Student: How does a binder grip a helical surface where hydrophobic side chains lie among charged ones? That is the problem posed by this site on the very-short-patch-repair endonuclease from Micrococcaceae.

The target: MVIHALRCLPELEALVMVQSAVSQALLSTEFLRSKLPGNRNGKVRETLLLVLPRADSLLEVLAHTHFTRAGLRVRMHVDVPGVGEVDCLVNECLIVELDGGTHLEGKQVKKDQYRNNAGMRGGLLTLRYYYVDVVHHPERMVAEVLTVLLNREVGRYAPARYAPGWVPPS

The starting nanobody, numbered sequentially rather than by an antibody scheme: QVKLEESGGGLVQAGGSLRLSCAASGRDFSRAAFGWFRQTPGKERELVAAISGSLGATHYADSVKGRFTISRDNAKSTVYLQMNSLKPEDTAVYYCAALDLQERSFYWGPGTQVTVSS

The predicted pose of the binder on its target:
């Protein structure tokens, strides 16, 4: 069933099914990869790279997928010294929190959430996204994260900080 | 050595169009995010448009939405800004910037002047 889903369903739907099976410890990504040799399964094996064995929610998997596909470096479930555990750490400098809430006062609620979206935790910029952002407007979420990262580099959010313990690449 | 070079700036009448190019060299930028910034004298640089590495996610400042289009050609290592329906308030130095999120490096070009006359 899972192998058939990987081959036949759209990537995100297949990812949802595989992630559920892996999160429930019914299958491992290693086992699934062993059943998918050869060139014809290249795309299917790429879908398997999106599986997060330790993800706590599907929202985390979807957000990780969208950020990764956009070329953003993202770590999930990071214990940031001085802050605690955060859902996503993007580019070692931007906290992204994910909230499964789906409250319905359309534009007004979303406008208020959007206005309150940015903040600071332990000296790091923090953005918060909800179910509707991740599921229905992922390109908007990715674009906003990107603009924050670019504006950070021009000093808009001084001081510019990275998470404690991060070492720049040589 | 890493290098970004803008071209395509110049003088144009209001309502006209220009296409800016940003040629990137010295490393592989195919996965980098790019932004176009602009600056008028005495003001801070303003993000005008941005494009992600591989998803194709784009962002535009409200003042340019519907008039400007950012695009990229990874085979040529070039990012473009198509600017249509230009207004005098679009007059500025335009800078290309690249953010390589895998190596956490950030680069600027030297800028190109765009002047829109009434």
């Amino acid at each position: 069933m899972v192998i058939h889903a990987l081959r036949c369903l759209p990537e995100l739907e297949a990812l949802v099914m595989v992630q559920s099976a892996v999160s429930q410890a019914l299958l491992s990504t290693e086992f699934l990869r062993s059943k998918l040799p050869g060139n014809r399964n290249g795309k299917v094996r790429e879908t398997l790279l999106l599986v997060l064995p330790r993800a706590d929610s599907l929202l985390e998997v979807l957000a990780h997928t969208h950020f990764t596909r956009a070329g953003l470096r993202v770590r999930m479930h990071v214990d940031v010294p001085g802050v605690g555990e955060v859902d996503c750490l993007v580019n070692e400098c931007l906290i992204v929190e994910l909230d499964g809430g789906t409250h319905l006062e359309g534009k007004q609620v979303k406008k208020d959430q959007y206005r309150n979206n940015a903040g600071m935790r332990g000296g790091l910029l923090t953005l918060r996204y909800y179910y509707v952002d991740v599921v229905h407007h992922p390109e908007r979420m990715v674009a906003e994260v990107l603009t924050v990262l670019l504006n950070r580099e021009v000093g808009r959010y001084a001081p510019a900080r990275y998470a404690p313990g991060w070492v720049p690449p040589s | 050595q890493v290098k970004l070079e803008e071209s395509g700036g110049g003088l144009v009448q209001a309502g006209g169009s220009l296409r800016l190019s940003c040629a990137a060299s010295g490393r592989d930028f195919s996965r980098a995010a790019f932004g176009w910034f602009r600056q008028t004298p005495g003001k801070e640089r303003e993000l005008v448009a941005a494009i992600s590495g591989s998803l194709g996610a784009t962002h535009y400042a409200d003042s340019v939405k519907g008039r400007f289009t950012i695009s990229r050609d990874n085979a040529k290592s070039t990012v473009y800004l198509q600017m249509n329906s230009l207004k005098p308030e679009d007059t500025a130095v335009y800078y290309c910037a690249a953010l390589d999120l895998q190596e956490r490096s950030f680069y600027w070009g030297p800028g190109t002047q765009v002047t829109v006359s009434s």

Tutor: All structures and outcomes here are computed, and none has been measured. We compare each candidate with the incumbent, the best design so far.

Student: The binder's A33, in CDR1, rests on target L146. Does A33R make binding stronger or weaker?

Tutor: Much weaker, by prediction, with no reliable bound structure. Arginine is probably too long and charged for a spot against leucine.

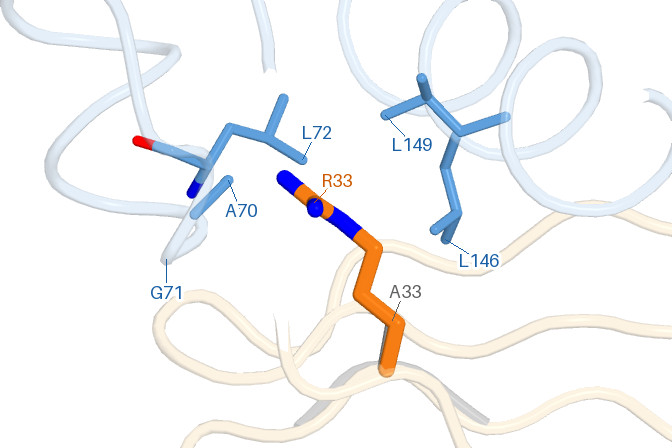
A33R overlaid on the earlier pose near target L146 and L149, with the old side chain gray, the new one orange and target residues blue. Here and below, any dashes link polar atoms that lie close in one sampled model; the text counts only contacts that most of the models share.

Student: Binder S52, in CDR2, grazes target A70 and L146. How does S52L rank?

Tutor: Far below the incumbent in predicted binding. No convincing complex emerges, perhaps because leucine needs more room than the gap offers.

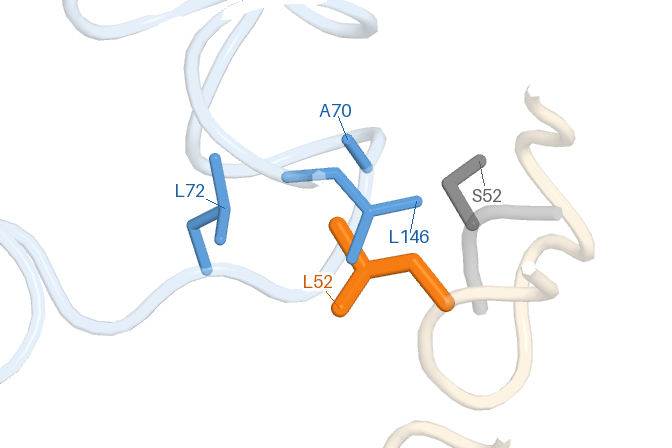
S52L beside target A70, L72 and L146.

Student: Binder R104, in CDR3, lies against target R73 and W166. Does R104I leave affinity intact?

Tutor: Predicted affinity actually increases, so the change is kept. Isoleucine packs against target R73, N91 and E92. Removing a positive charge beside R73 probably relieves repulsion.

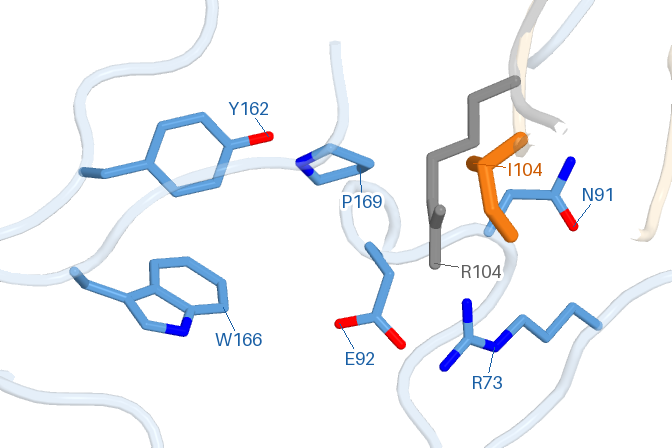
R104I with target R73, N91, E92 and W166.

Student: Binder I51 in CDR2 brushes target L146, and F106 in CDR3 covers target L150 and E153. With I51V and F106L, would binding get stronger?

Tutor: No, it is expected to weaken. V51 still brushes L146, while L106 keeps E153 but loses L150. The ring's reach may matter, though the two changes cannot be separated.

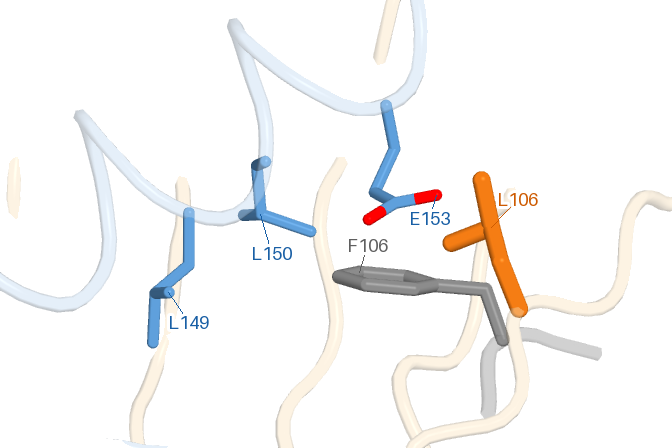
F106L near target L149, L150 and E153.

Student: Take I51 again, plus binder L55, which sits in CDR2 against target V142. Does binding rise after I51Y and L55E?

Tutor: No, it falls in the prediction. Y51 hardly reaches L146. E55 leaves V142 for a salt bridge with target R69, and binder S54 loses its backbone-to-backbone hydrogen bond to R69. An exposed salt bridge may not repay lost hydrophobic packing, but tyrosine could also contribute.

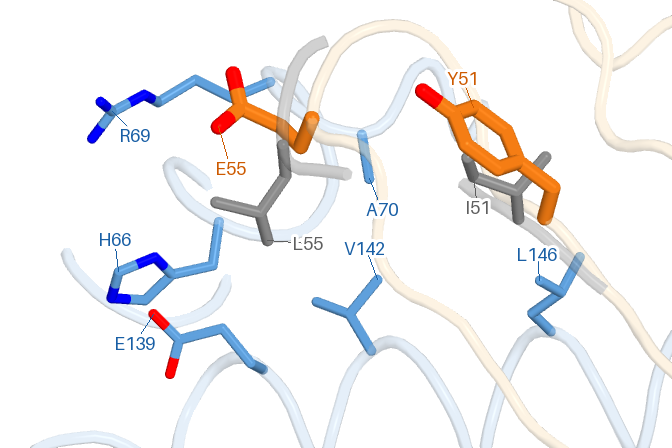
L55E and I51Y with target R69, V142 and L146.

Student: Binder A50, in CDR2, meets target L146, and I104 meets R73, N91 and E92. Stronger or weaker with A50F and I104E?

Tutor: Predicted to be much weaker, with no dependable docking. The ring may crowd L146, or the glutamate may be repelled by E92 despite having R73 nearby.

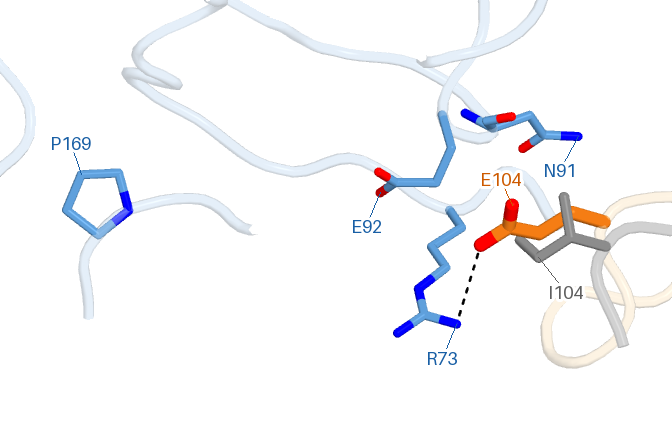
I104E near target R73, N91 and E92.

Student: S52 now rests on target A70, while binder L99 in CDR3 skims target L72, N91 and L149. Where does S52M with L99Y rank?

Tutor: Far below the incumbent, computationally, and its placement is uncertain. Both changes add bulk, so either could obstruct the fit.

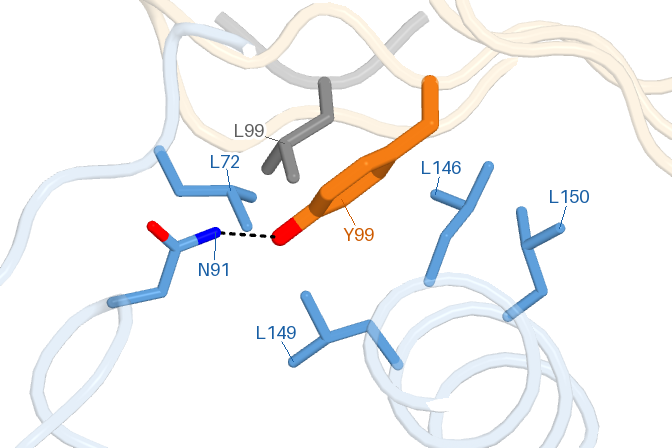
L99Y among target L72, N91 and L149.

Student: Binder F34, in CDR1, just reaches target L150, and S52 has its A70 contact. Does affinity survive F34A with S52V?

Tutor: No, predicted affinity drops sharply, leaving no trustworthy complex. F34 probably supports the nanobody's core, and valine may fit poorly at 52; either could be responsible.

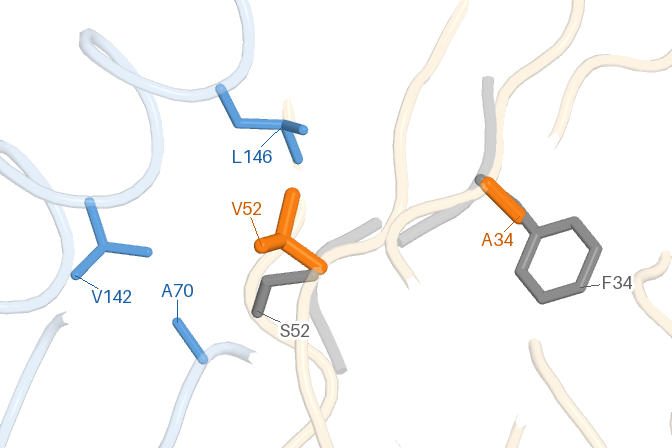
S52V and F34A overlaid on the earlier pose, with target A70, V142 and L146.

Student: Binder E103, in CDR3, has only a faint contact with target S170. Would E103R strengthen binding?

Tutor: Yes, it is modelled as stronger and becomes the incumbent, retaining R104I. R103 only grazes target R73 and N91, so the contacts do not explain the gain.

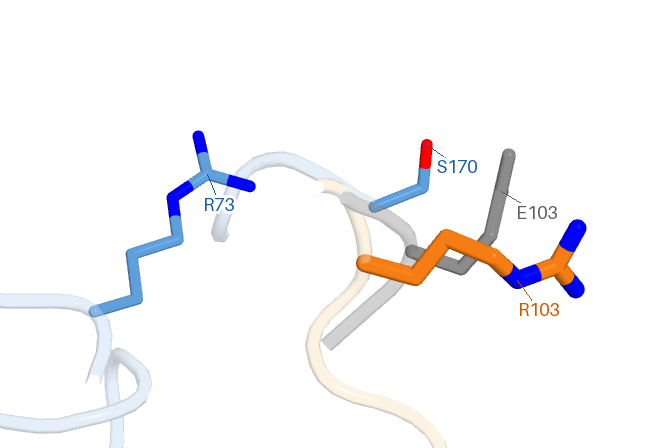
E103R with target R73 and S170.

Student: Back to A33, on target L146. Does binding rise after A33N?

Tutor: No, predicted binding falls. Asparagine keeps L146 and hydrogen-bonds to the backbone of target G71, but the binder's framework W108 loses target E153. The new bond may not cover the cost of burying a larger, polar group.

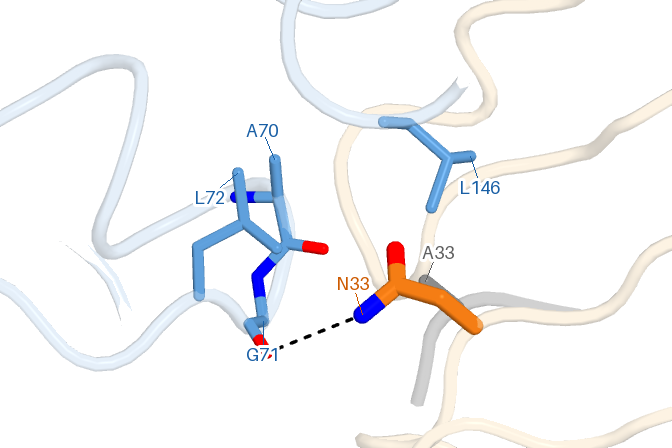
A33N near target G71 and L146.

Student: With S52 against target A70, is S52T stronger or weaker?

Tutor: Neither; predicted binding is about equal, and the incumbent stays. Threonine adds target V142 and L146, while binder L47, L55 and A57 each lose a contact. Gains and losses may cancel.

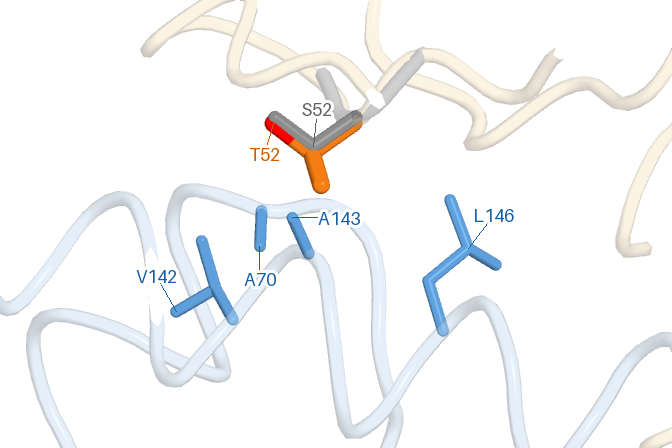
S52T with target A70, V142 and L146.

Student: How does A33V rank, replacing that alanine on target L146?

Tutor: Far below the incumbent in the prediction. Valine touches target L146 and L150, but binder A50 loses L146, L55 loses E139, and S54 loses its backbone-to-backbone bond with R69. Branching close to the backbone may push CDR2 out of place, which could explain why valine fares worse than asparagine.

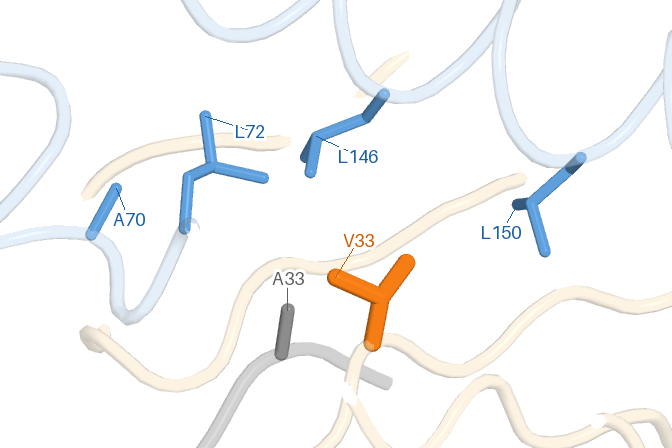
A33V beside target L146 and L150.

Student: Binder G35, in CDR1, lightly touches target L150. Does G35I preserve affinity?

Tutor: No, computed affinity drops steeply, without a credible bound arrangement. Glycine probably leaves space for L150 that isoleucine would fill.

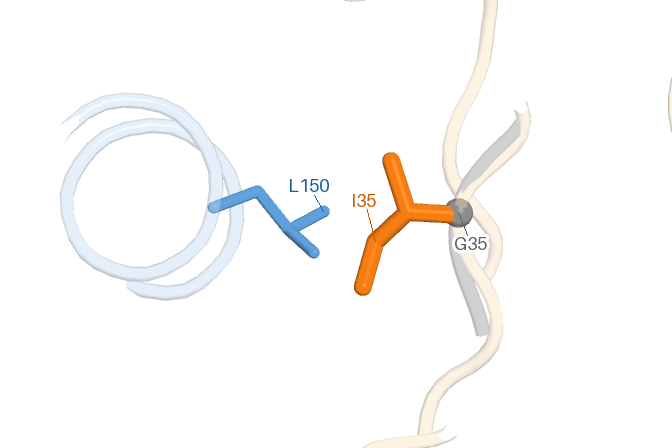
G35I overlaid on the earlier pose beside target L150.

Student: If S52, on target A70, were trimmed by S52G, would binding get stronger?

Tutor: No, it is expected to weaken greatly. Glycine scarcely meets A70 and L146; binder A50 loses L146, W108 loses E153, and the S54 backbone-to-backbone bond to R69 goes. Having no side chain may leave the loop too loose.

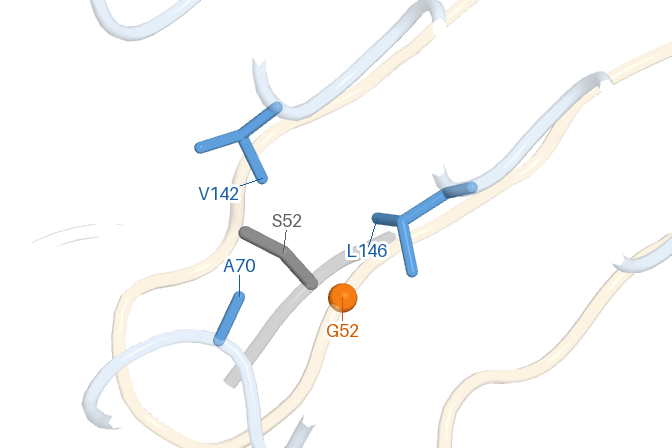
S52G near target A70, V142 and L146.

Student: S52 touches target A70, and binder L101 in CDR3 touches target G71 and L72. Does binding rise after S52A with L101S?

Tutor: Yes, predicted binding rises, and both are kept. A52 lightly meets A70, V142 and L146, while S101 lies against L72 and R73. The S54 backbone-to-backbone bond to R69 goes here too, so it seems dispensable. Smaller side chains may seat the loops better, but neither change can take the credit alone.

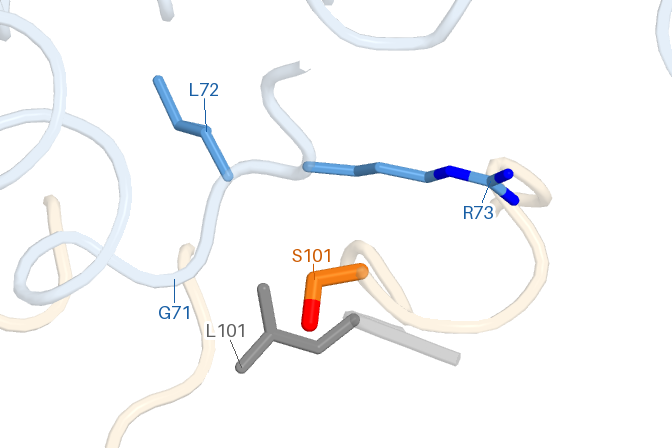
L101S with target G71, L72 and R73.

Student: Which design comes out best overall?

Tutor: The one carrying S52A, L101S, E103R and R104I. Its modelled interface is confident, and its predicted binding is far better than at the start.

Its sequence: QVKLEESGGGLVQAGGSLRLSCAASGRDFSRAAFGWFRQTPGKERELVAAIAGSLGATHYADSVKGRFTISRDNAKSTVYLQMNSLKPEDTAVYYCAALDSQRISFYWGPGTQVTVSS

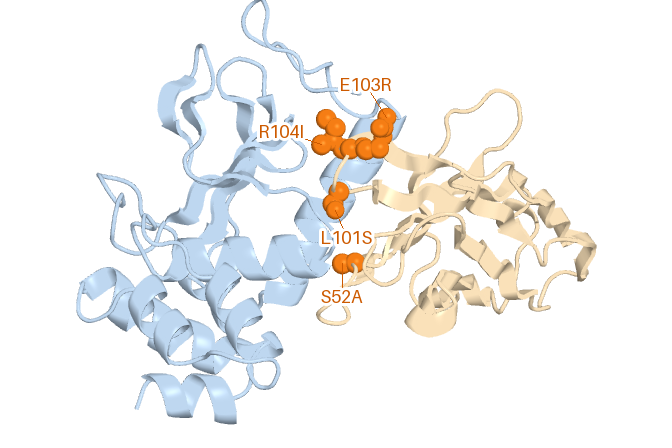
The final complex, with the target pale blue, the binder pale orange and side chains that differ from the start as orange spheres.

Student: So what does this target want from a binder?

Tutor: The predictions favor close hydrophobic cover of its helix from V142 to V154. Binder A33 and A50 sit on L146, with G35 staying small nearby. Framework F37, L47 and W108, along with F106, cover the stretch around L150 and V154, while L55, A57 and H59 cover V142 through T147. Binder G53 and S54 hydrogen-bond to the backbone at target R69 and A70.

At binder position 52, they favor a small side chain: serine, threonine, or alanine as tested with S101. Beside target R73, they prefer isoleucine to arginine at 104, yet arginine to glutamate at the more peripheral 103. They disfavor enlarging 33 or 35, and glycine or leucine at 52. An added salt bridge or hydrogen bond is no guarantee of better predicted binding when packing elsewhere suffers.